Target, a CMP/dCMP-type deaminase domain-containing protein from Pseudomonadota (possibly a single domain of it): MTAPLNDEVFLRRSFEVAARARLNGNHPFGAILVGPDGTVLMEQENAYNPTQDMTGHAERVLMTRASQQYSPGFLVQCAMYTSAEPCAMCAGAAYWAGVGRVVYGLSESQLKAITGNHPENPTLDLPCRVVFEAGQRKVEVVGPMLCEEATALHDGVW

Starting design, an 84-residue minibinder: SHHHPNLSPQEREVRIVQLLLQRRMRENAGRGPNEDDEEELRELVRAAKESGEWDRDGLGERYDEYQEMSVAELFRAIIEVRRQ

This is the structural model for those sequences.
């Protein structure tokens, strides 16, 4: 059996993606897909711009791309690392794509504390674990994690 | 990355800080530098030296400070440079 994936290393990779999203004029959210052998298969920034896609969350777009390239049987062996806890939409996307594991930085409640009532981030109040536990298959969830580093991505944004 | 020969001094400094931020993020993730980013950074620094921004305007001293900054501090620096 191979060694477990190094969650901190890959989660920090998602923070790099989030920083790129911010530098490119999107909100600071990023996600990556990692295979069972530790290969980073895909990276995805928040993709609200340029089309003003309000559903263009990093996780949702990543799961769309992943489901188009990989079978559910493969994705169940993969992990998604994301800079912030998936909202209910993104958790649903991860569930349907078939990804086996989700690791996140900031929790949705921690993010809400930063963003408040900002009109560009009207947070849902539904933890991703609630969404996954309602499903018919298990999704392993790890987080929050590396919260100070994840918080830094949002400094000065909201 | 791209050559930016017509950047204002402010725009050049912003881009320098952005590249240093990405370098810090890569370092934090245990990754080596991005070669294209490092090439762009060298060209921006060269242009700043040729324009007088490095010595006359003090960008060189700020560059040394930026290299010691955390990610949060680098984001704040971008905001501050844009305000000038």
């Amino acid at each position: 059996m191979t060694a477990p994936l190094n969650d901190e290393v890959f989660l920090r990779r998602s923070f790099e993606v989030a920083a790129r999203a911010r530098l490119n004029g999107n909100h600071p959210f990023g996600a990556i897909l990692v295979g069972p052998d530790g290969t980073v298969l895909m990276e995805q920034e928040n993709a609200y711009n340029p089309t003003q896609d309000m559903t263009g969350h990093a996780e949702r777009v990543l799961m769309t791309r992943a489901s188009q390239q990989y079978s559910p049987g493969f994705l169940v062996q993969c992990a998604m690392y994301t800079s912030a806890e998936p909202c209910a939409m993104c958790a649903g996307a991860a569930y349907w794509a078939g990804v086996g594991r989700v690791v996140y930085g900031l929790s949705e409640s921690q993010l809400k504390a930063i963003t408040g009532n900002h009109p560009e981030n009207p947070t849902l109040d539904l933890p991703c674990r609630v969404v996954f536990e309602a499903g018919q298959r298990k999704v392993e969830v790890v987080g929050p994690m590396l919260c100070e580093e994840a918080t830094a991505l949002h400094d000065g944004v909201w | 990355s791209h050559h930016h020969p017509n950047l204002s001094p402010q725009e050049r400094e912003v881009r320098i800080v952005q590249l240093l931020l990405q370098r810090r993020m890569r370092e934090n993730a245990g990754r080596g530098p991005n070669e294209d980013d490092e090439e762009e950074l060298r060209e921006l620094v060269r242009a700043a030296k040729e324009s007088g921004e490095w010595d006359r305007d003090g960008l060189g001293e700020r560059y040394d400070e930026y290299q010691e900054m955390s990610v949060a501090e680098l984001f704040r620096a971008i905001i501050e440079v844009r305000r000038q």

The site is mostly helical and mixes nonpolar and charged residues. In the binder's first helix, Q18 and Q22 rest on target L23, M25 covers target F15, E16 and A19, and A29 lies against target R12. Binder R26 and the nearby loop residue R31 form salt bridges with target E16, although R31 also sits near the like charges of target R13 and R20. In the binder's fifth helix, A72 meets target A152, F75 lies on target A19 and R22, and R76 pairs with target D155. All structures and binding outcomes here come from computational prediction rather than measurement.

## Mutant 1: M25F+R26H

M25F+R26H underperforms the starting design in silico. The mutant cannot be placed reliably on the target, so its contacts are unknown. A rigid ring may fit poorly where M25 covers target F15, E16 and A19, and histidine is unlikely to reproduce the salt bridge from R26 to target E16. Either edit could be responsible.

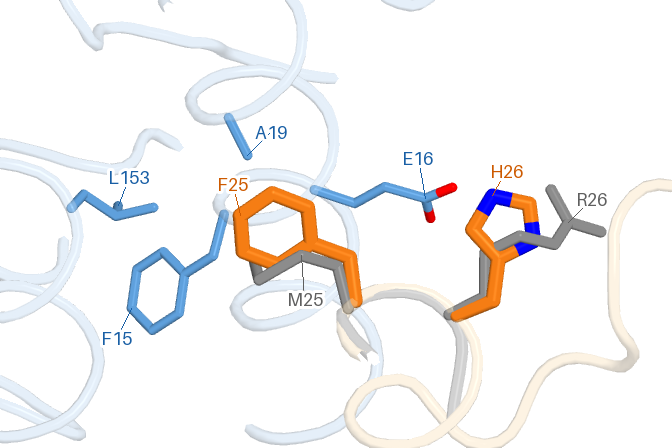
M25F+R26H overlaid on the earlier design's pose, with old side chains in gray, new ones in orange, and target F15, E16, A19 and L153 in blue. Dashes in these pictures mark polar contacts in a single prediction; only those that persist from model to model count as bonds in the text.

## Mutant 2: Q22M

Q22M is predicted to boost binding greatly over the starting design. The glutamine in the first helix rests only on target L23, whereas methionine also reaches target A19 and R20, and binder L21 now meets target L23. A flexible, nonpolar side chain probably covers this patch better than an amide. This mutant becomes the best design so far.

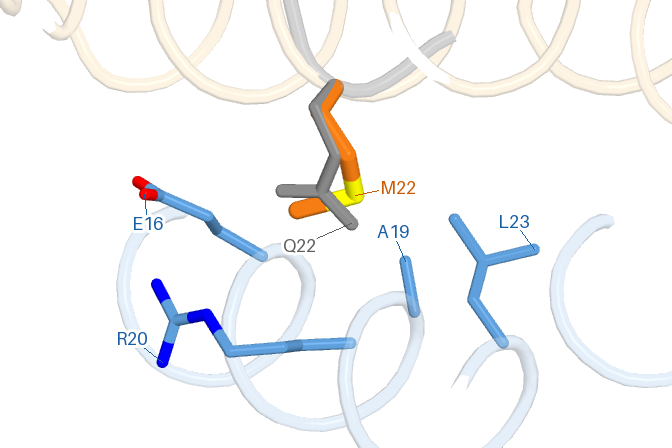
Q22M with target E16, A19, R20 and L23.

## Mutant 3: F75Y

For F75Y, the predicted effect is strongly negative against the best design so far. The ring keeps target R22 but leaves A19 for A152 and L153. Binder L21 and M22 lose target L23, and binder A29 loses target R12. New contacts, from binder R15 to target L23 (including a backbone hydrogen bond) and from binder I79 to target D155, do not compensate. The added hydroxyl appears to shift the whole interface.

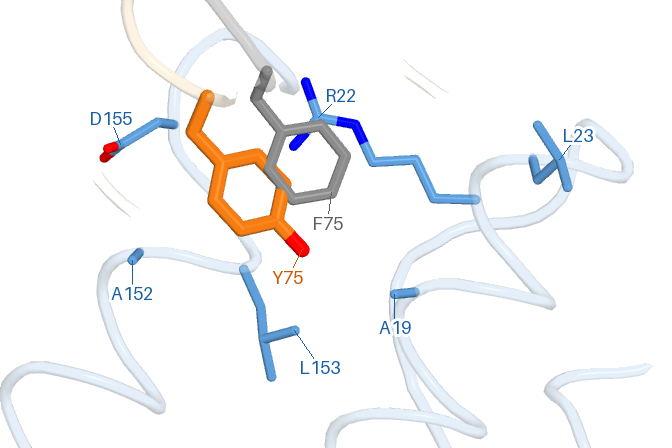
F75Y among target A19, R22, L23, A152, L153 and D155.

## Mutant 4: R26Y

R26Y underperforms the best design so far in silico. Tyrosine still lies against target E16 but cannot form the salt bridge, and binder L21 slips off target L23. This suggests that bulk alone does not replace the positive charge.

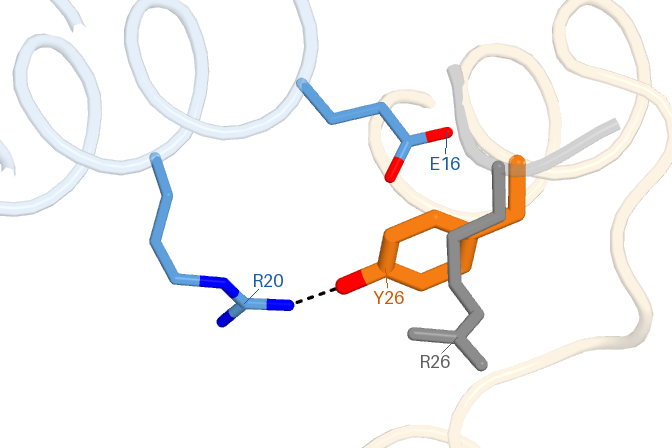
R26Y beside target E16 and R20.

## Mutant 5: R31E

The predicted effect of R31E is large and negative, and no dependable binding arrangement emerges. In the best design so far, this loop arginine lies against target R13 and pairs with target E16. Reversing its charge might suit R13, but probably turns the attraction to E16 into repulsion.

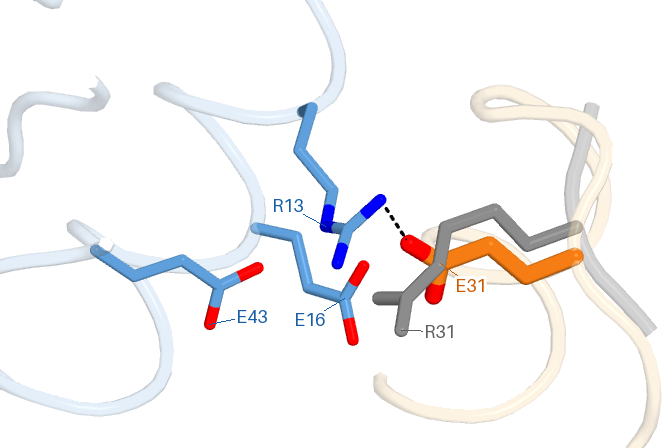
R31E with target R13, E16 and E43.

## Mutant 6: R26N

R26N is predicted to diminish binding sharply relative to the best design so far. The modelled complex is too uncertain to show contacts. Asparagine lacks both the charge and the length of arginine, which may explain why it fares worse than tyrosine, a residue that still reaches target E16.

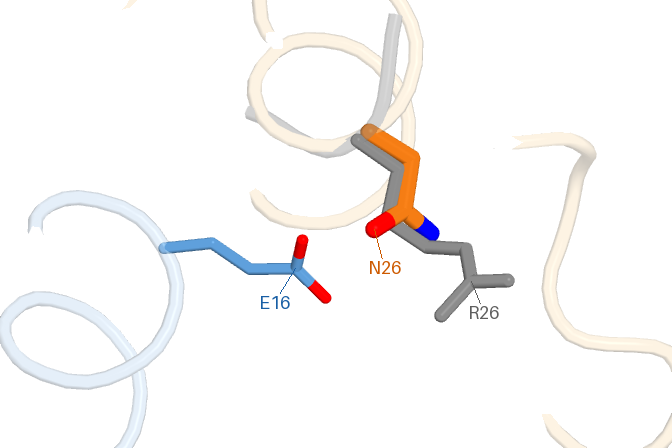
R26N near target E16, superimposed on the earlier design's pose.

## Mutant 7: N28D

N28D underperforms the best design so far by a wide margin in silico. Both side chains only graze target R12 from the first helix, so the new charge gains no salt bridge. Binder F75 picks up target L153, while binder L21 loses target L23. These small changes do not explain so large a drop.

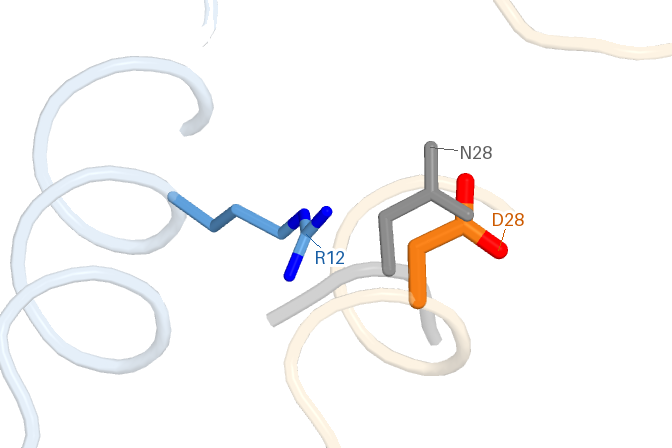
N28D next to target R12.

## Mutant 8: R31N

With R31N, the predicted effect is again strongly negative against the best design so far. Asparagine hydrogen-bonds to target E16, but the salt bridge and the packing against target R13 are gone. Removing the like charge beside R13 apparently counts for less than losing these interactions.

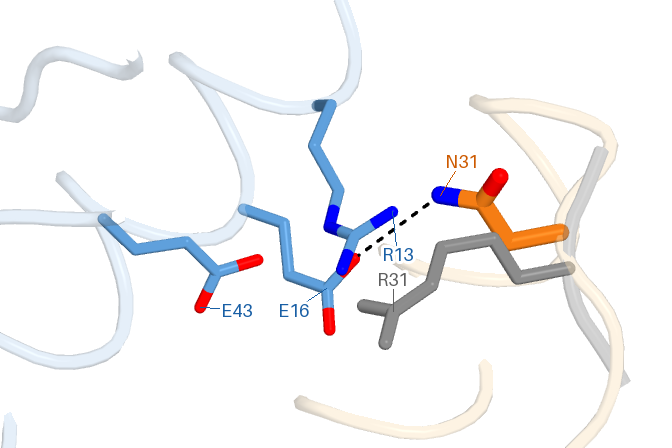
R31N alongside target R13, E16 and E43.

## Mutant 9: A72S

A72S outperforms the best design so far in silico. The alanine in the fifth helix by now only brushes target A152 and D155, whereas serine hydrogen-bonds to D155. The hydroxyl plausibly helps by giving this acidic loop residue a partner while adding little bulk. A72S is carried forward with Q22M.

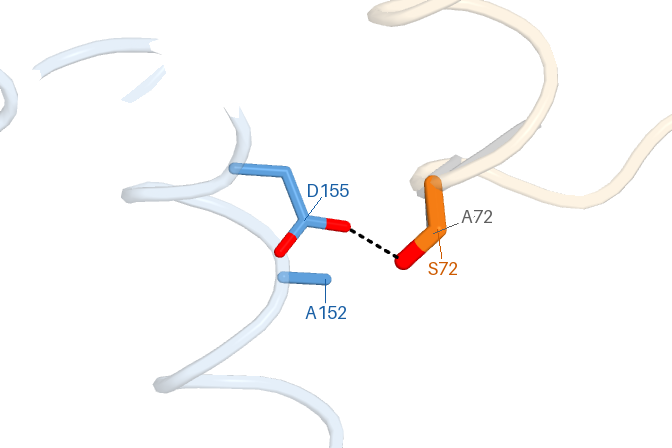
A72S with target A152 and D155.

## Mutant 10: I79R

I79R is predicted to diminish binding relative to the best design so far. Isoleucine, in the fifth helix, lightly touches target R22, D155 and G156. Arginine forms a salt bridge with D155, but binder F75 loses target A19. Since binder R76 already pairs with D155, the extra bridge may be worth less than the lost nonpolar contact.

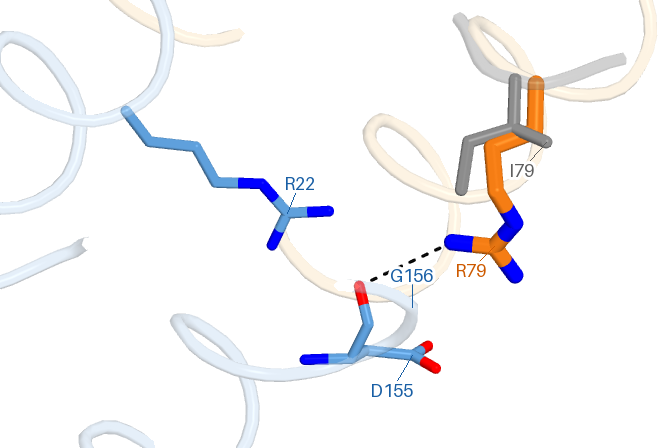
I79R near target R22, D155 and G156.

## Mutant 11: Q18E

Q18E performs about as well in silico as the best design so far, and is not retained. Glutamate rests on target L23 just as glutamine does. This first-helix contact probably depends on the shape the two share rather than on charge.

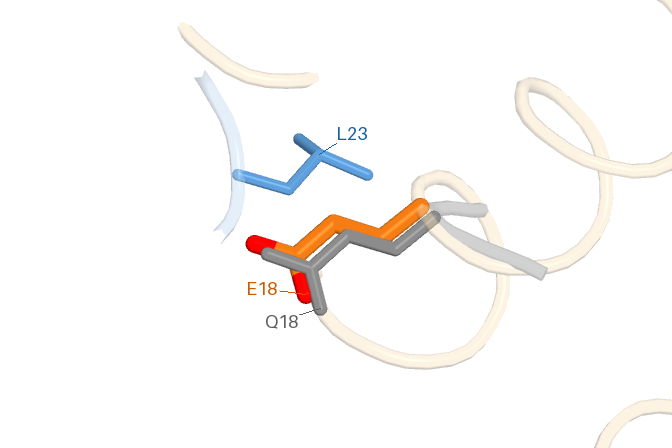
Q18E beside target L23.

## Mutant 12: A29Q

A29Q falls far below the best design so far in silico. Its position on the target is uncertain. Alanine fits against target R12, and the longer glutamine may simply lack room between the helices.

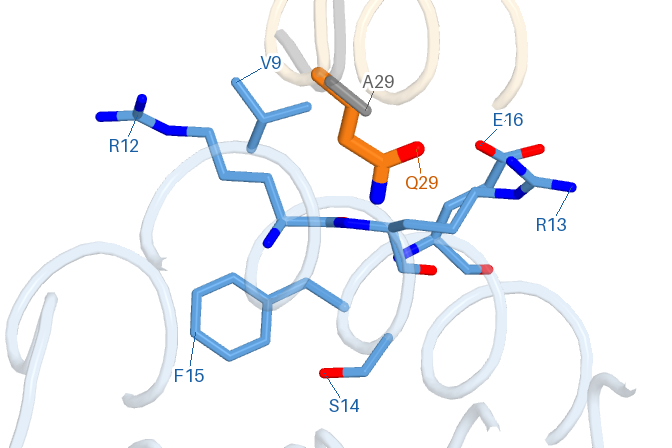
A29Q overlaid on the earlier design's pose, with target V9 and R12 through E16.

## Mutant 13: M25H+V71F

Together, M25H+V71F have a strongly negative predicted effect against the best design so far. No reliable complex is obtained. Histidine puts a polar ring where M25 covers target F15, E16 and A19, and phenylalanine adds bulk where V71, in the fifth helix, skims target A152. Both mutants with a ring at position 25 fare poorly, but neither isolates that edit.

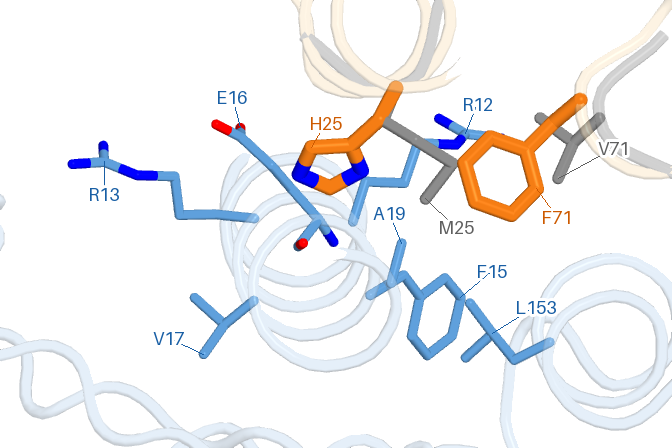
M25H+V71F superimposed on the earlier design's pose, with nearby target residues including F15, E16, A19 and L153.

## Mutant 14: N28D

N28D, now made in the design carrying A72S, is again predicted to diminish binding greatly. Aspartate still makes only glancing contact with target R12, so the contacts offer no explanation. The repeated result suggests that a short acidic side chain is poorly tolerated here.

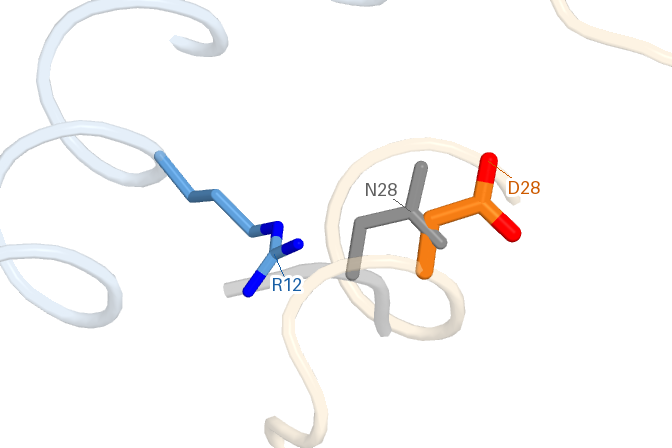
N28D and target R12.

## Mutant 15: N28Q

The predicted effect of N28Q is roughly neutral against the best design so far, and the edit is not kept. Glutamine grazes target R12 and extends just far enough to brush target E149. That nearby acid could be one reason why a neutral amide is tolerated and aspartate is not.

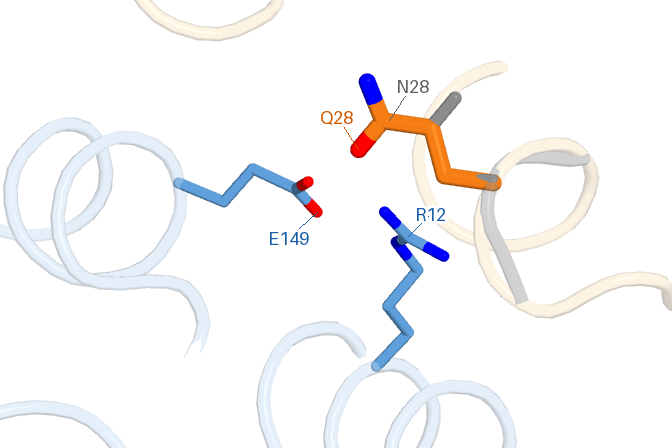
N28Q with target R12 and E149.

## Mutant 16: R31Q+I79M

R31Q+I79M substantially underperforms the best design so far in silico. Glutamine makes only faint contact with target R13 and E16, without a salt bridge. Methionine lightly touches target R22 and G156, and no longer D155. The other replacements of R31 make that edit the likelier cause, although I79M may contribute.

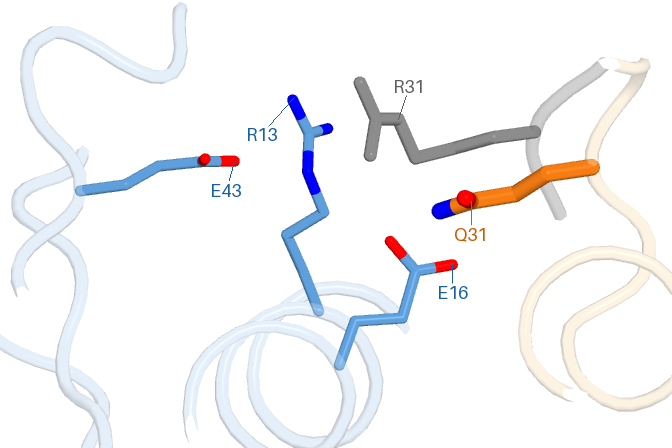
The R31Q edit with target R13, E16 and E43.

## Mutant 17: L7D+N28M

L7D+N28M is predicted to boost binding over the best design so far, and both edits are kept. Position 7, in a binder loop, has no consistent target contact before or after. Methionine 28 trades a glancing contact with target R12 for packing against target E149, and binder V71 settles onto target A152. A long, uncharged side chain may suit this gap, but the gain cannot be assigned to either edit alone.

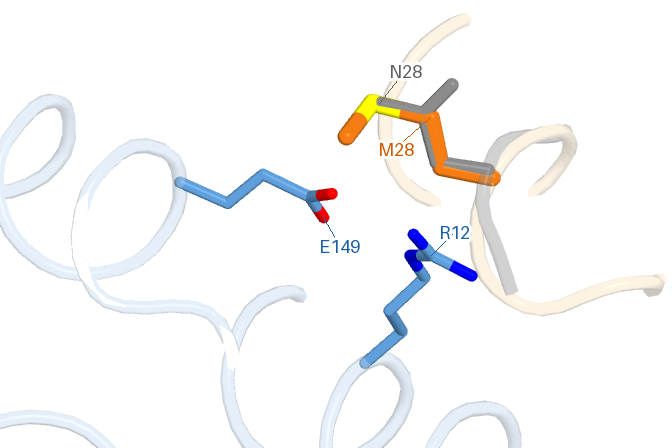
The N28M edit with target R12 and E149.

## Final design

The best design overall carries L7D+Q22M+N28M+A72S. It far outperforms the starting design in silico, and its interface is predicted with confidence.

Final sequence: SHHHPNDSPQEREVRIVQLLLMRRMREMAGRGPNEDDEEELRELVRAAKESGEWDRDGLGERYDEYQEMSVSELFRAIIEVRRQ

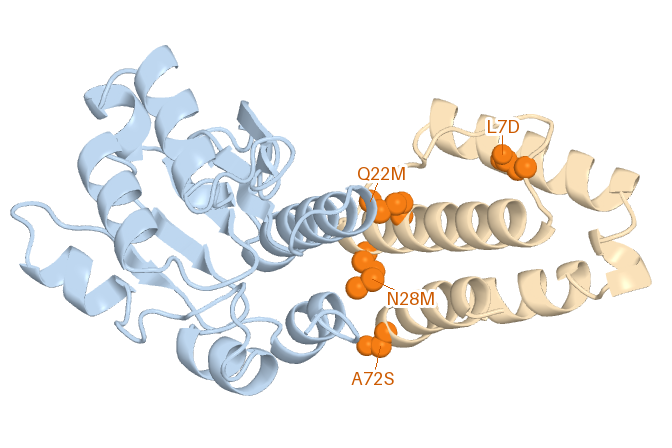
The final complex, with the target in pale blue, the binder in pale orange, and side chains that differ from the start as orange spheres.

The predictions favor nonpolar coverage of target F15, A19 and L23. Binder M22 gives the clearest gain, alongside L21, M25 and F75, which also meets target R22 and L153. They also favor arginine at both binder positions 26 and 31, paired with target E16, and a small alanine at position 29 against target R12.

At the other side of the site, binder V71 rests on target A152 and R76 pairs with target D155. Serine is favored at position 72, although its hydrogen bond is not evident in the final model. Methionine at position 28 reaches target E149, but its benefit is seen only together with L7D. Position 18 accepts glutamine or glutamate.

The predictions argue against replacing R26 or R31, enlarging A29, adding a hydroxyl to F75, or placing aspartate at 28 or arginine at 79. Rings at positions 25 and 71 are suspect, though tested only in combined edits. A new polar contact with this target is not favored when it costs an existing salt bridge or nonpolar packing.